Designing a minibinder against a MIP18 family-like domain-containing protein

This site on a MIP18 family-like domain-containing protein presents two kinds of chemistry side by side: a loop rich in prolines and aromatic rings, and a helix and strand where aliphatic side chains mix with acidic ones. A binder has to cover nonpolar surface without stranding polar groups away from water. All structures and binding changes here come from computation, and none has been checked by experiment.

Target sequence: MTFTKDDIIDILKTVLDPEVHLDVWTMGLIYNIEVTGKKVAILMTYTTPFCPWGPQLNDEIITTLKDHLGATEVDITLTFDPPYKMTEDLRAMLGI

Starting binder, 83 residues: SKMSERQKKDRRKRYEEIAKIPPSRAREIAEEESEEYVEDVIENLKNVLENPEIYSKKSLKATRKYLKIFEKVLEEKRKKRNQ

A model of the two together, with the target as the first chain:
Amino acid sequence: MTFTKDDIIDILKTVLDPEVHLDVWTMGLIYNIEVTGKKVAILMTYTTPFCPWGPQLNDEIITTLKDHLGATEVDITLTFDPPYKMTEDLRAMLGI
Amino acid sequence: SKMSERQKKDRRKRYEEIAKIPPSRAREIAEEESEEYVEDVIENLKNVLENPEIYSKKSLKATRKYLKIFEKVLEEKRKKRNQ
């Protein structure tokens, strides 16, 4: 009937970064998730600040949360603080 | 031109954050990224300037600076590729 933060994380695991082809959650792009009733607030970043696919990525997140979980509002806030830093484990997995 | 009010709000907030990026860092990013990335960013920046009613004056001013930077870097990349 309602959804939890874990349900949101499961959705985020299906949303791929188009440059790296790994999901935004595993990449560490999601800095915070707040759920208030059916409203979702996401604080996130990109691997590169001018990310040209950013609007499409945001629209996919918003649409998927609304359509699959019934979120009534999804607010995505972009930040570069702290700057994104890929972990060594993730670099090794991606071969970079 | 068919953007919803939610999409307009999201785009406005995005470019308010992007506007905080110093021009020198924008140039470094453009130089580090591929020609395709730079071309895609240029198209997005042009779309911002084509819809000025959505964005703040600060965002528009920053966008004009970034557009000049990215266009110059693209020209430099194409020149090097044609050597």

In the starting model, binder helix 1 lies against target P55, I62, D75 and L78, while side chains from all four binder helices surround F50 in the target's T48–W53 loop. Each variant is built on the best design so far, the incumbent, and compared with it.

1. Following I18→V and Y37→M, the complex shows improved predicted binding. In binder helix 1, V18 keeps the contact with target F50 and adds F80. In helix 3, Y37 hydrogen-bonds to target T48 and the loop backbone, whereas M37 rests against E19, P52 and W53. Better nonpolar fit may outweigh the lost bonds, though neither swap can be credited alone. Both carry forward.

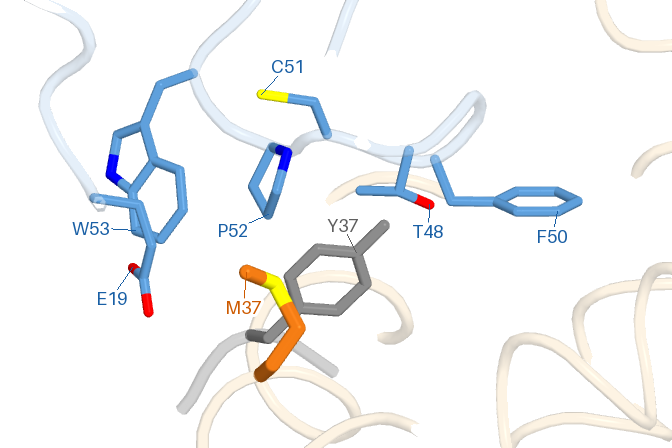
Binder Y37→M, old side chain gray and new orange, with target E19, T48, F50, C51, P52 and W53 in blue. Here and below, any dashes link polar atoms that lie close in one sampled model; only those that persist from model to model count as bonds in the text.

2. If the binder is given D10→M, it is predicted to bind worse. D10 in helix 1 only grazes target I62. Methionine lies against both N58 and I62, but the salt bridge from binder K13 to target D75 disappears, perhaps costing more than the packing returns. D10 stays.

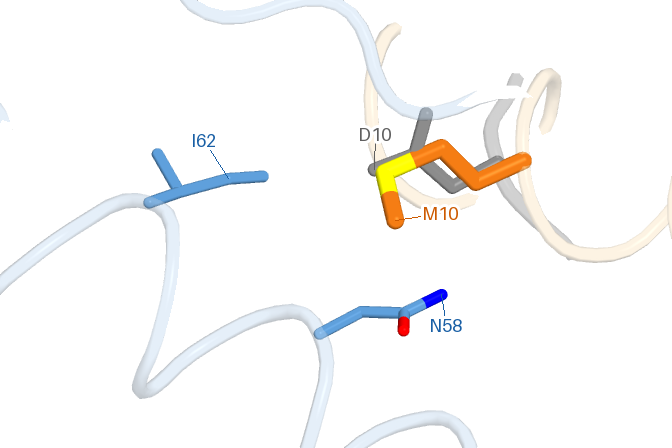
Binder D10→M with target N58 and I62.

3. If the binder undergoes E17→D, the complex is expected to form far less readily. E17 in helix 1 rests on target F80, while aspartate, a methylene shorter, scarcely reaches F80 or L78. Binder R14 also rearranges, and K13 loses its bridge to target D75. Reach seems to matter, since the charge is unchanged. The incumbent keeps E17.

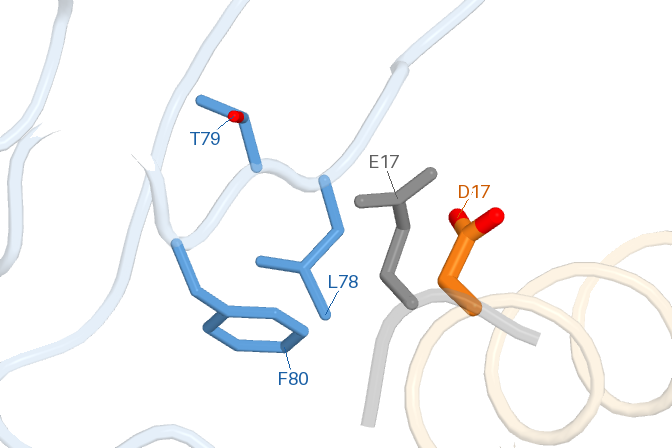
Binder E17→D with target L78, T79 and F80.

4. Following D10→N and K13→E, modelled binding is severely impaired. In helix 1, N10 remains at the fringe of the interface, while E13 gives up lysine's salt bridge to target D75 and finds no lasting partner. Placing an acid near D75 is a plausible cause, although the two effects cannot be separated. Both swaps are dropped.

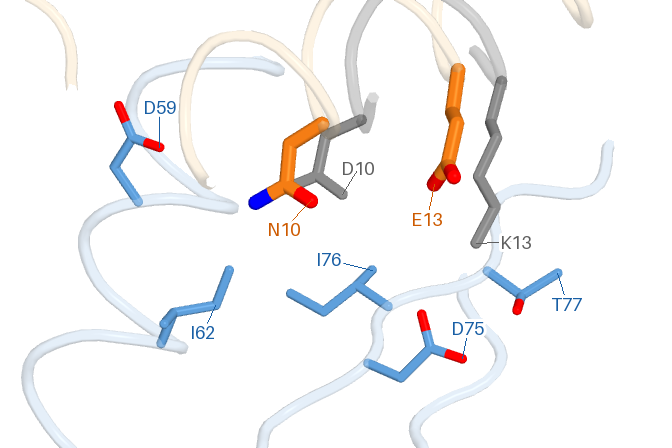
Binder D10→N and K13→E with target D59, I62, D75, I76 and T77.

5. Given D40→Y, the binder is expected to bind worse. This helix 3 position trades target P52 for W53, while binder V41 also leaves P52 and binder K13 loses target D75. The large ring may unsettle the fit around the loop. The incumbent stands.

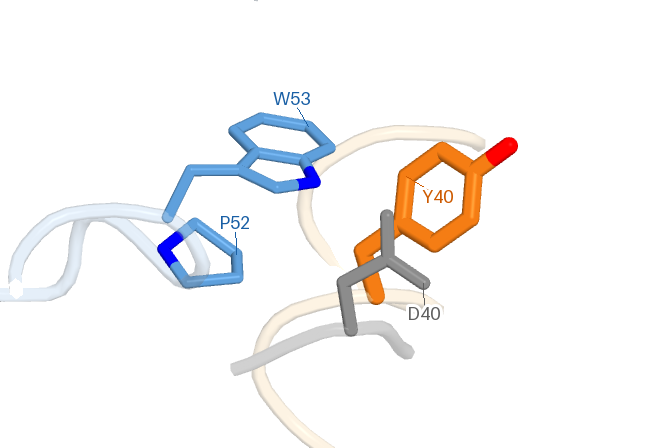
Binder D40→Y with target P52 and W53.

6. If the binder undergoes R6→Y, the complex is predicted to form about as readily. R6 in helix 1 pairs with target D59; tyrosine instead lies against I62 and V74 and hydrogen-bonds to the V74 backbone. The exchange appears roughly even, and R6 stays.

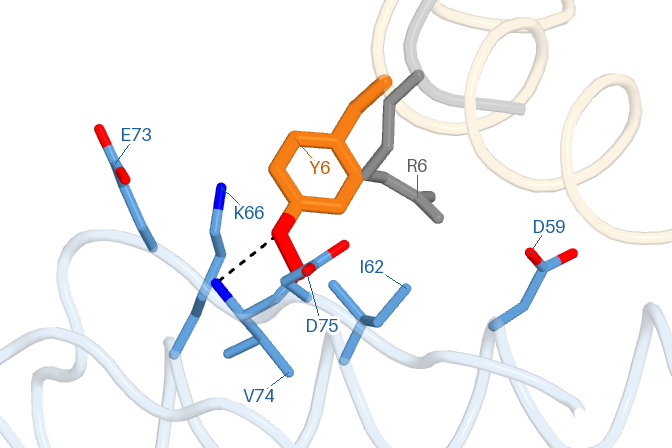
Binder R6→Y with target D59, I62, K66 and V74.

7. Following I29→R and V41→L, predicted binding falls sharply. In the incumbent, I29 in helix 2 covers target P49 and F50, and V41 in helix 3 covers F50 and P52. The variant cannot be placed reliably, so its contacts are unknown. A charge beside these nonpolar rings, crowding by leucine, or both could be responsible. Neither swap is kept.

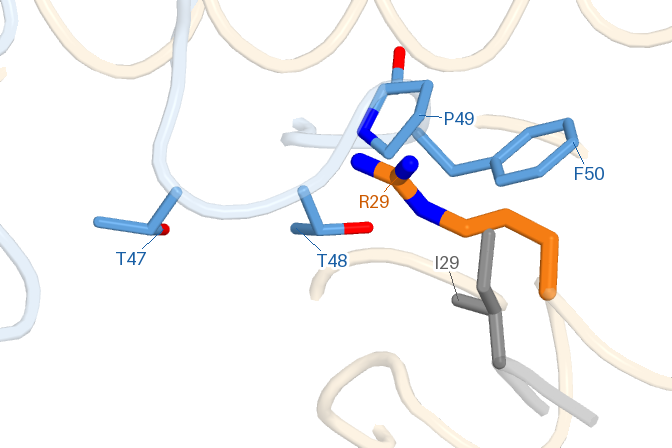
Binder I29→R, overlaid on the incumbent's pose, with target T47, T48, P49 and F50.

8. If the binder is given L45→Y, it is predicted to bind less well. L45 in helix 3 only brushes target F50. Tyrosine makes fuller contact, but binder D40 and V41 both come off target P52, suggesting that its bulk displaces useful packing. L45 stays.

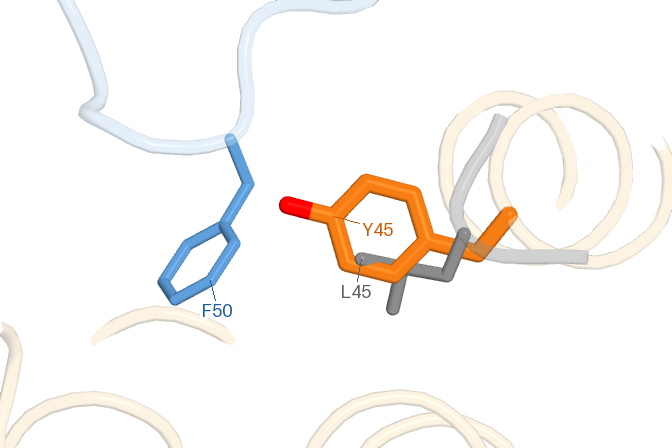
Binder L45→Y with target F50.

9. With E33→L and Y66→W, the complex is expected to form far less readily. Beforehand, E33 in a binder loop skims target T48, and Y66 in helix 4 lies against F50. Afterwards the model gives no dependable arrangement. Tryptophan may overfill the space around F50, or leucine may suit the polar edge poorly, but no contacts settle the question. Both are discarded.

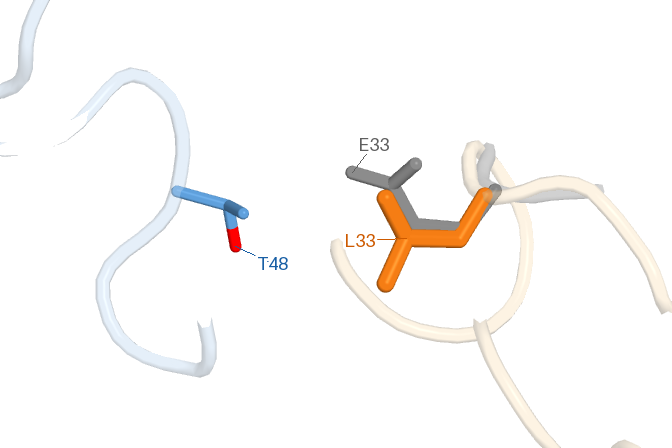
Binder E33→L, overlaid on the incumbent's pose, with target T48.

10. Following N47→E, the complex shows improved computed binding. Neither side chain at this helix 3 position holds a contact with the target, so the interface does not explain the gain. An effect on helix stability or overall charge is possible. E47 joins the incumbent.

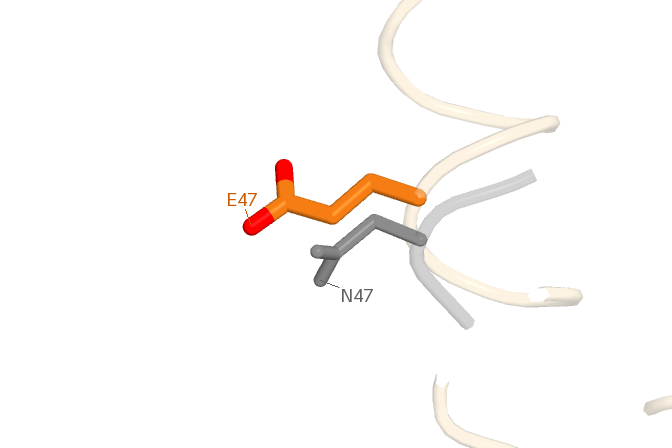
Binder N47→E, with no target residue near enough to draw.

11. Given V41→S, the binder is predicted to bind worse. V41 in helix 3 touches target F50 and P52; serine keeps only F50, and binder M37 also loses P52. New hydrogen bonds from binder E33 and N44 to the target loop apparently do not compensate. A small hydroxyl is probably a poor substitute for valine against these rings. V41 stays.

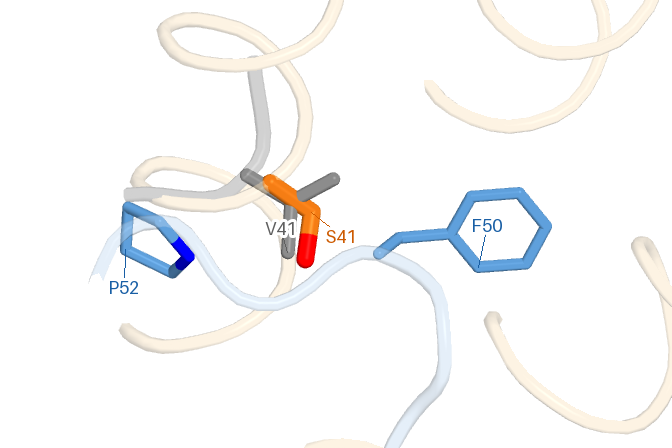
Binder V41→S with target F50 and P52.

12. If the binder undergoes R27→L, the complex is expected to form about as readily. This helix 2 position has no persistent target partner as either arginine or leucine, which fits the neutral result. The incumbent is unchanged.

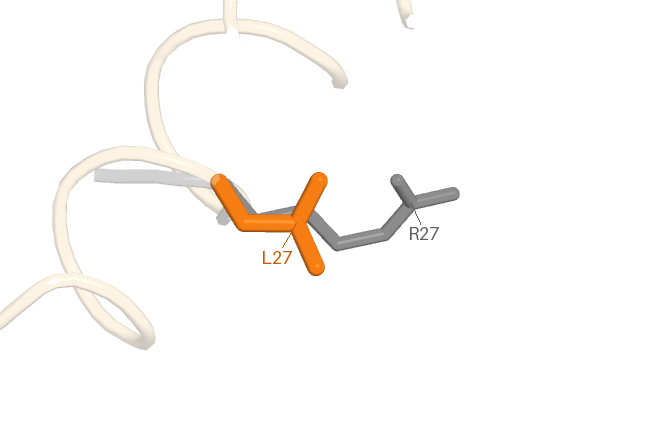
Binder R27→L, with no target residue near enough to draw.

13. Following D10→P and R14→L, modelled binding is much impaired. In helix 1, R14 lies against target Y46 and L78 and hydrogen-bonds to the P49 and C51 backbone. L14 touches Y46 and P55, and P10 makes firmer contact with I62 than aspartate does. The binder shifts, breaking its R6 bridge to target D59 and its E17 contact with F80. Proline lacks a backbone NH and may distort the helix, but its effect is not isolated. Neither swap is kept.

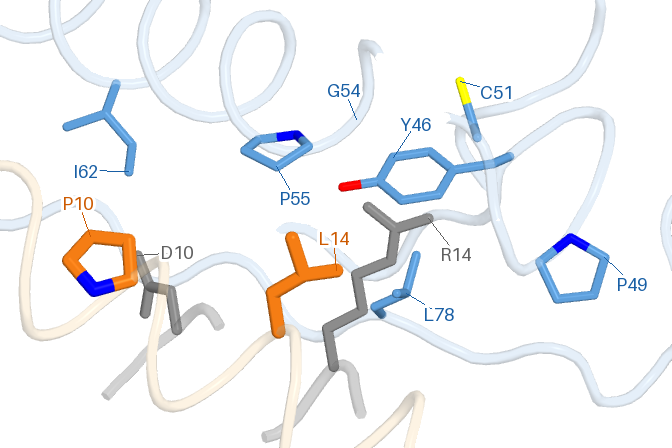
Binder D10→P and R14→L with target Y46, P49, C51, P55, I62 and L78.

14. If the binder is given R14→I, it is predicted to bind far better. Isoleucine gives up arginine's hydrogen bonds to the target loop and settles against P55, N58 and L78. Along helix 1, binder K13 gains a hydrogen bond to the target I76 backbone and E17 gains L78, although R6 loses D59. A compact hydrophobe may seat the helix better while avoiding a partly buried charge. This makes proline the likelier culprit in the previous variant, though leucine need not fit as isoleucine does. I14 carries forward.

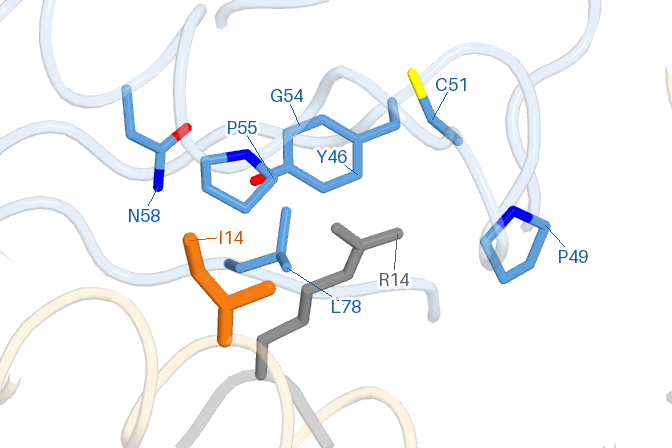
Binder R14→I with target Y46, P49, C51, P55, N58 and L78.

15. After Y66→F, the complex is predicted to form about as readily. Either ring in helix 4 lies against target F50, so the hydroxyl seems dispensable. Binder R6 picks up target D59 and I62 with no net benefit. Y66 stays.

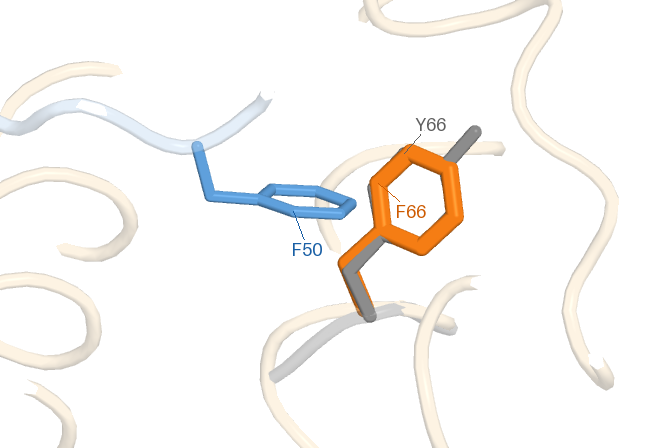
Binder Y66→F with target F50.

16. Following R6→V and K13→F, computed binding is essentially unchanged. In helix 1, V6 touches target I62, giving up arginine's bond to the V74 backbone but also its closeness to the like-charged K66. F13 loses lysine's links to target D75 and I76. Binder K9 now pairs with D75 and binder D10 bonds to N58, which may offset those losses. The incumbent stands.

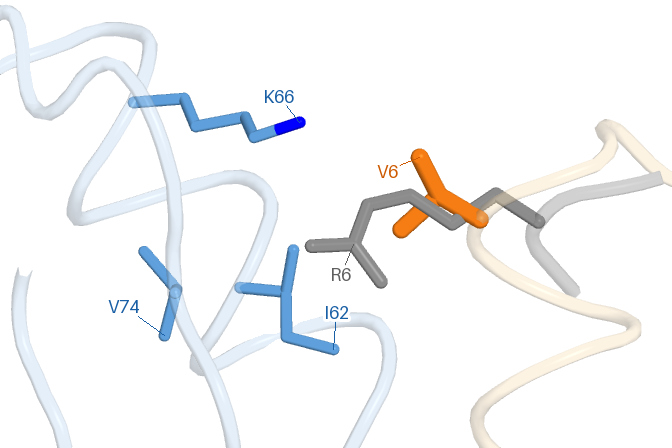
Binder R6→V with target I62, K66 and V74.

The best design overall is variant 14. It carries R14→I, I18→V, Y37→M and N47→E, has a confidently modelled interface, and is predicted to bind far better than the starting binder.

Final sequence: SKMSERQKKDRRKIYEEVAKIPPSRAREIAEEESEEMVEDVIENLKEVLENPEIYSKKSLKATRKYLKIFEKVLEEKRKKRNQ

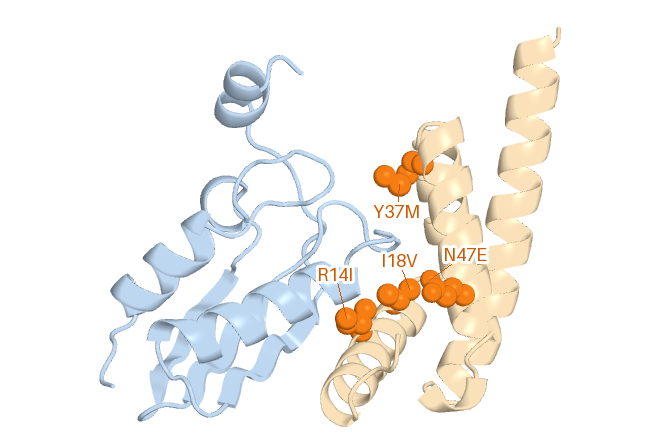
The final complex, target pale blue and binder pale orange, with side chains that differ from the start as orange spheres.

The predictions favor a close nonpolar fit around target P49, F50 and P52, supplied by binder V18, I21, A26, I29, V41, Y66 and F70, with M37 and D40 extending to target W53. Binder position 41 does better with valine than serine, and position 66 accepts tyrosine or phenylalanine. V18 and M37 are supported only as a pair, and E47 helps without an evident contact.

Along binder helix 1, they favor isoleucine at 14 against target P55, N58 and L78, the reach of glutamate at 17 toward target F80, and apparently a lysine able to pair with target D75, whether from position 13 or 9. Binder position 6 tolerates different chemistries.

They disfavor methionine at binder position 10 and tyrosine at 40 or 45, each of which gains a contact while its neighbors lose theirs. Proline at 10, an acid at 13, a charge at 29 and extra bulk at 41 or 66 also look best avoided, although each is seen only alongside a second swap.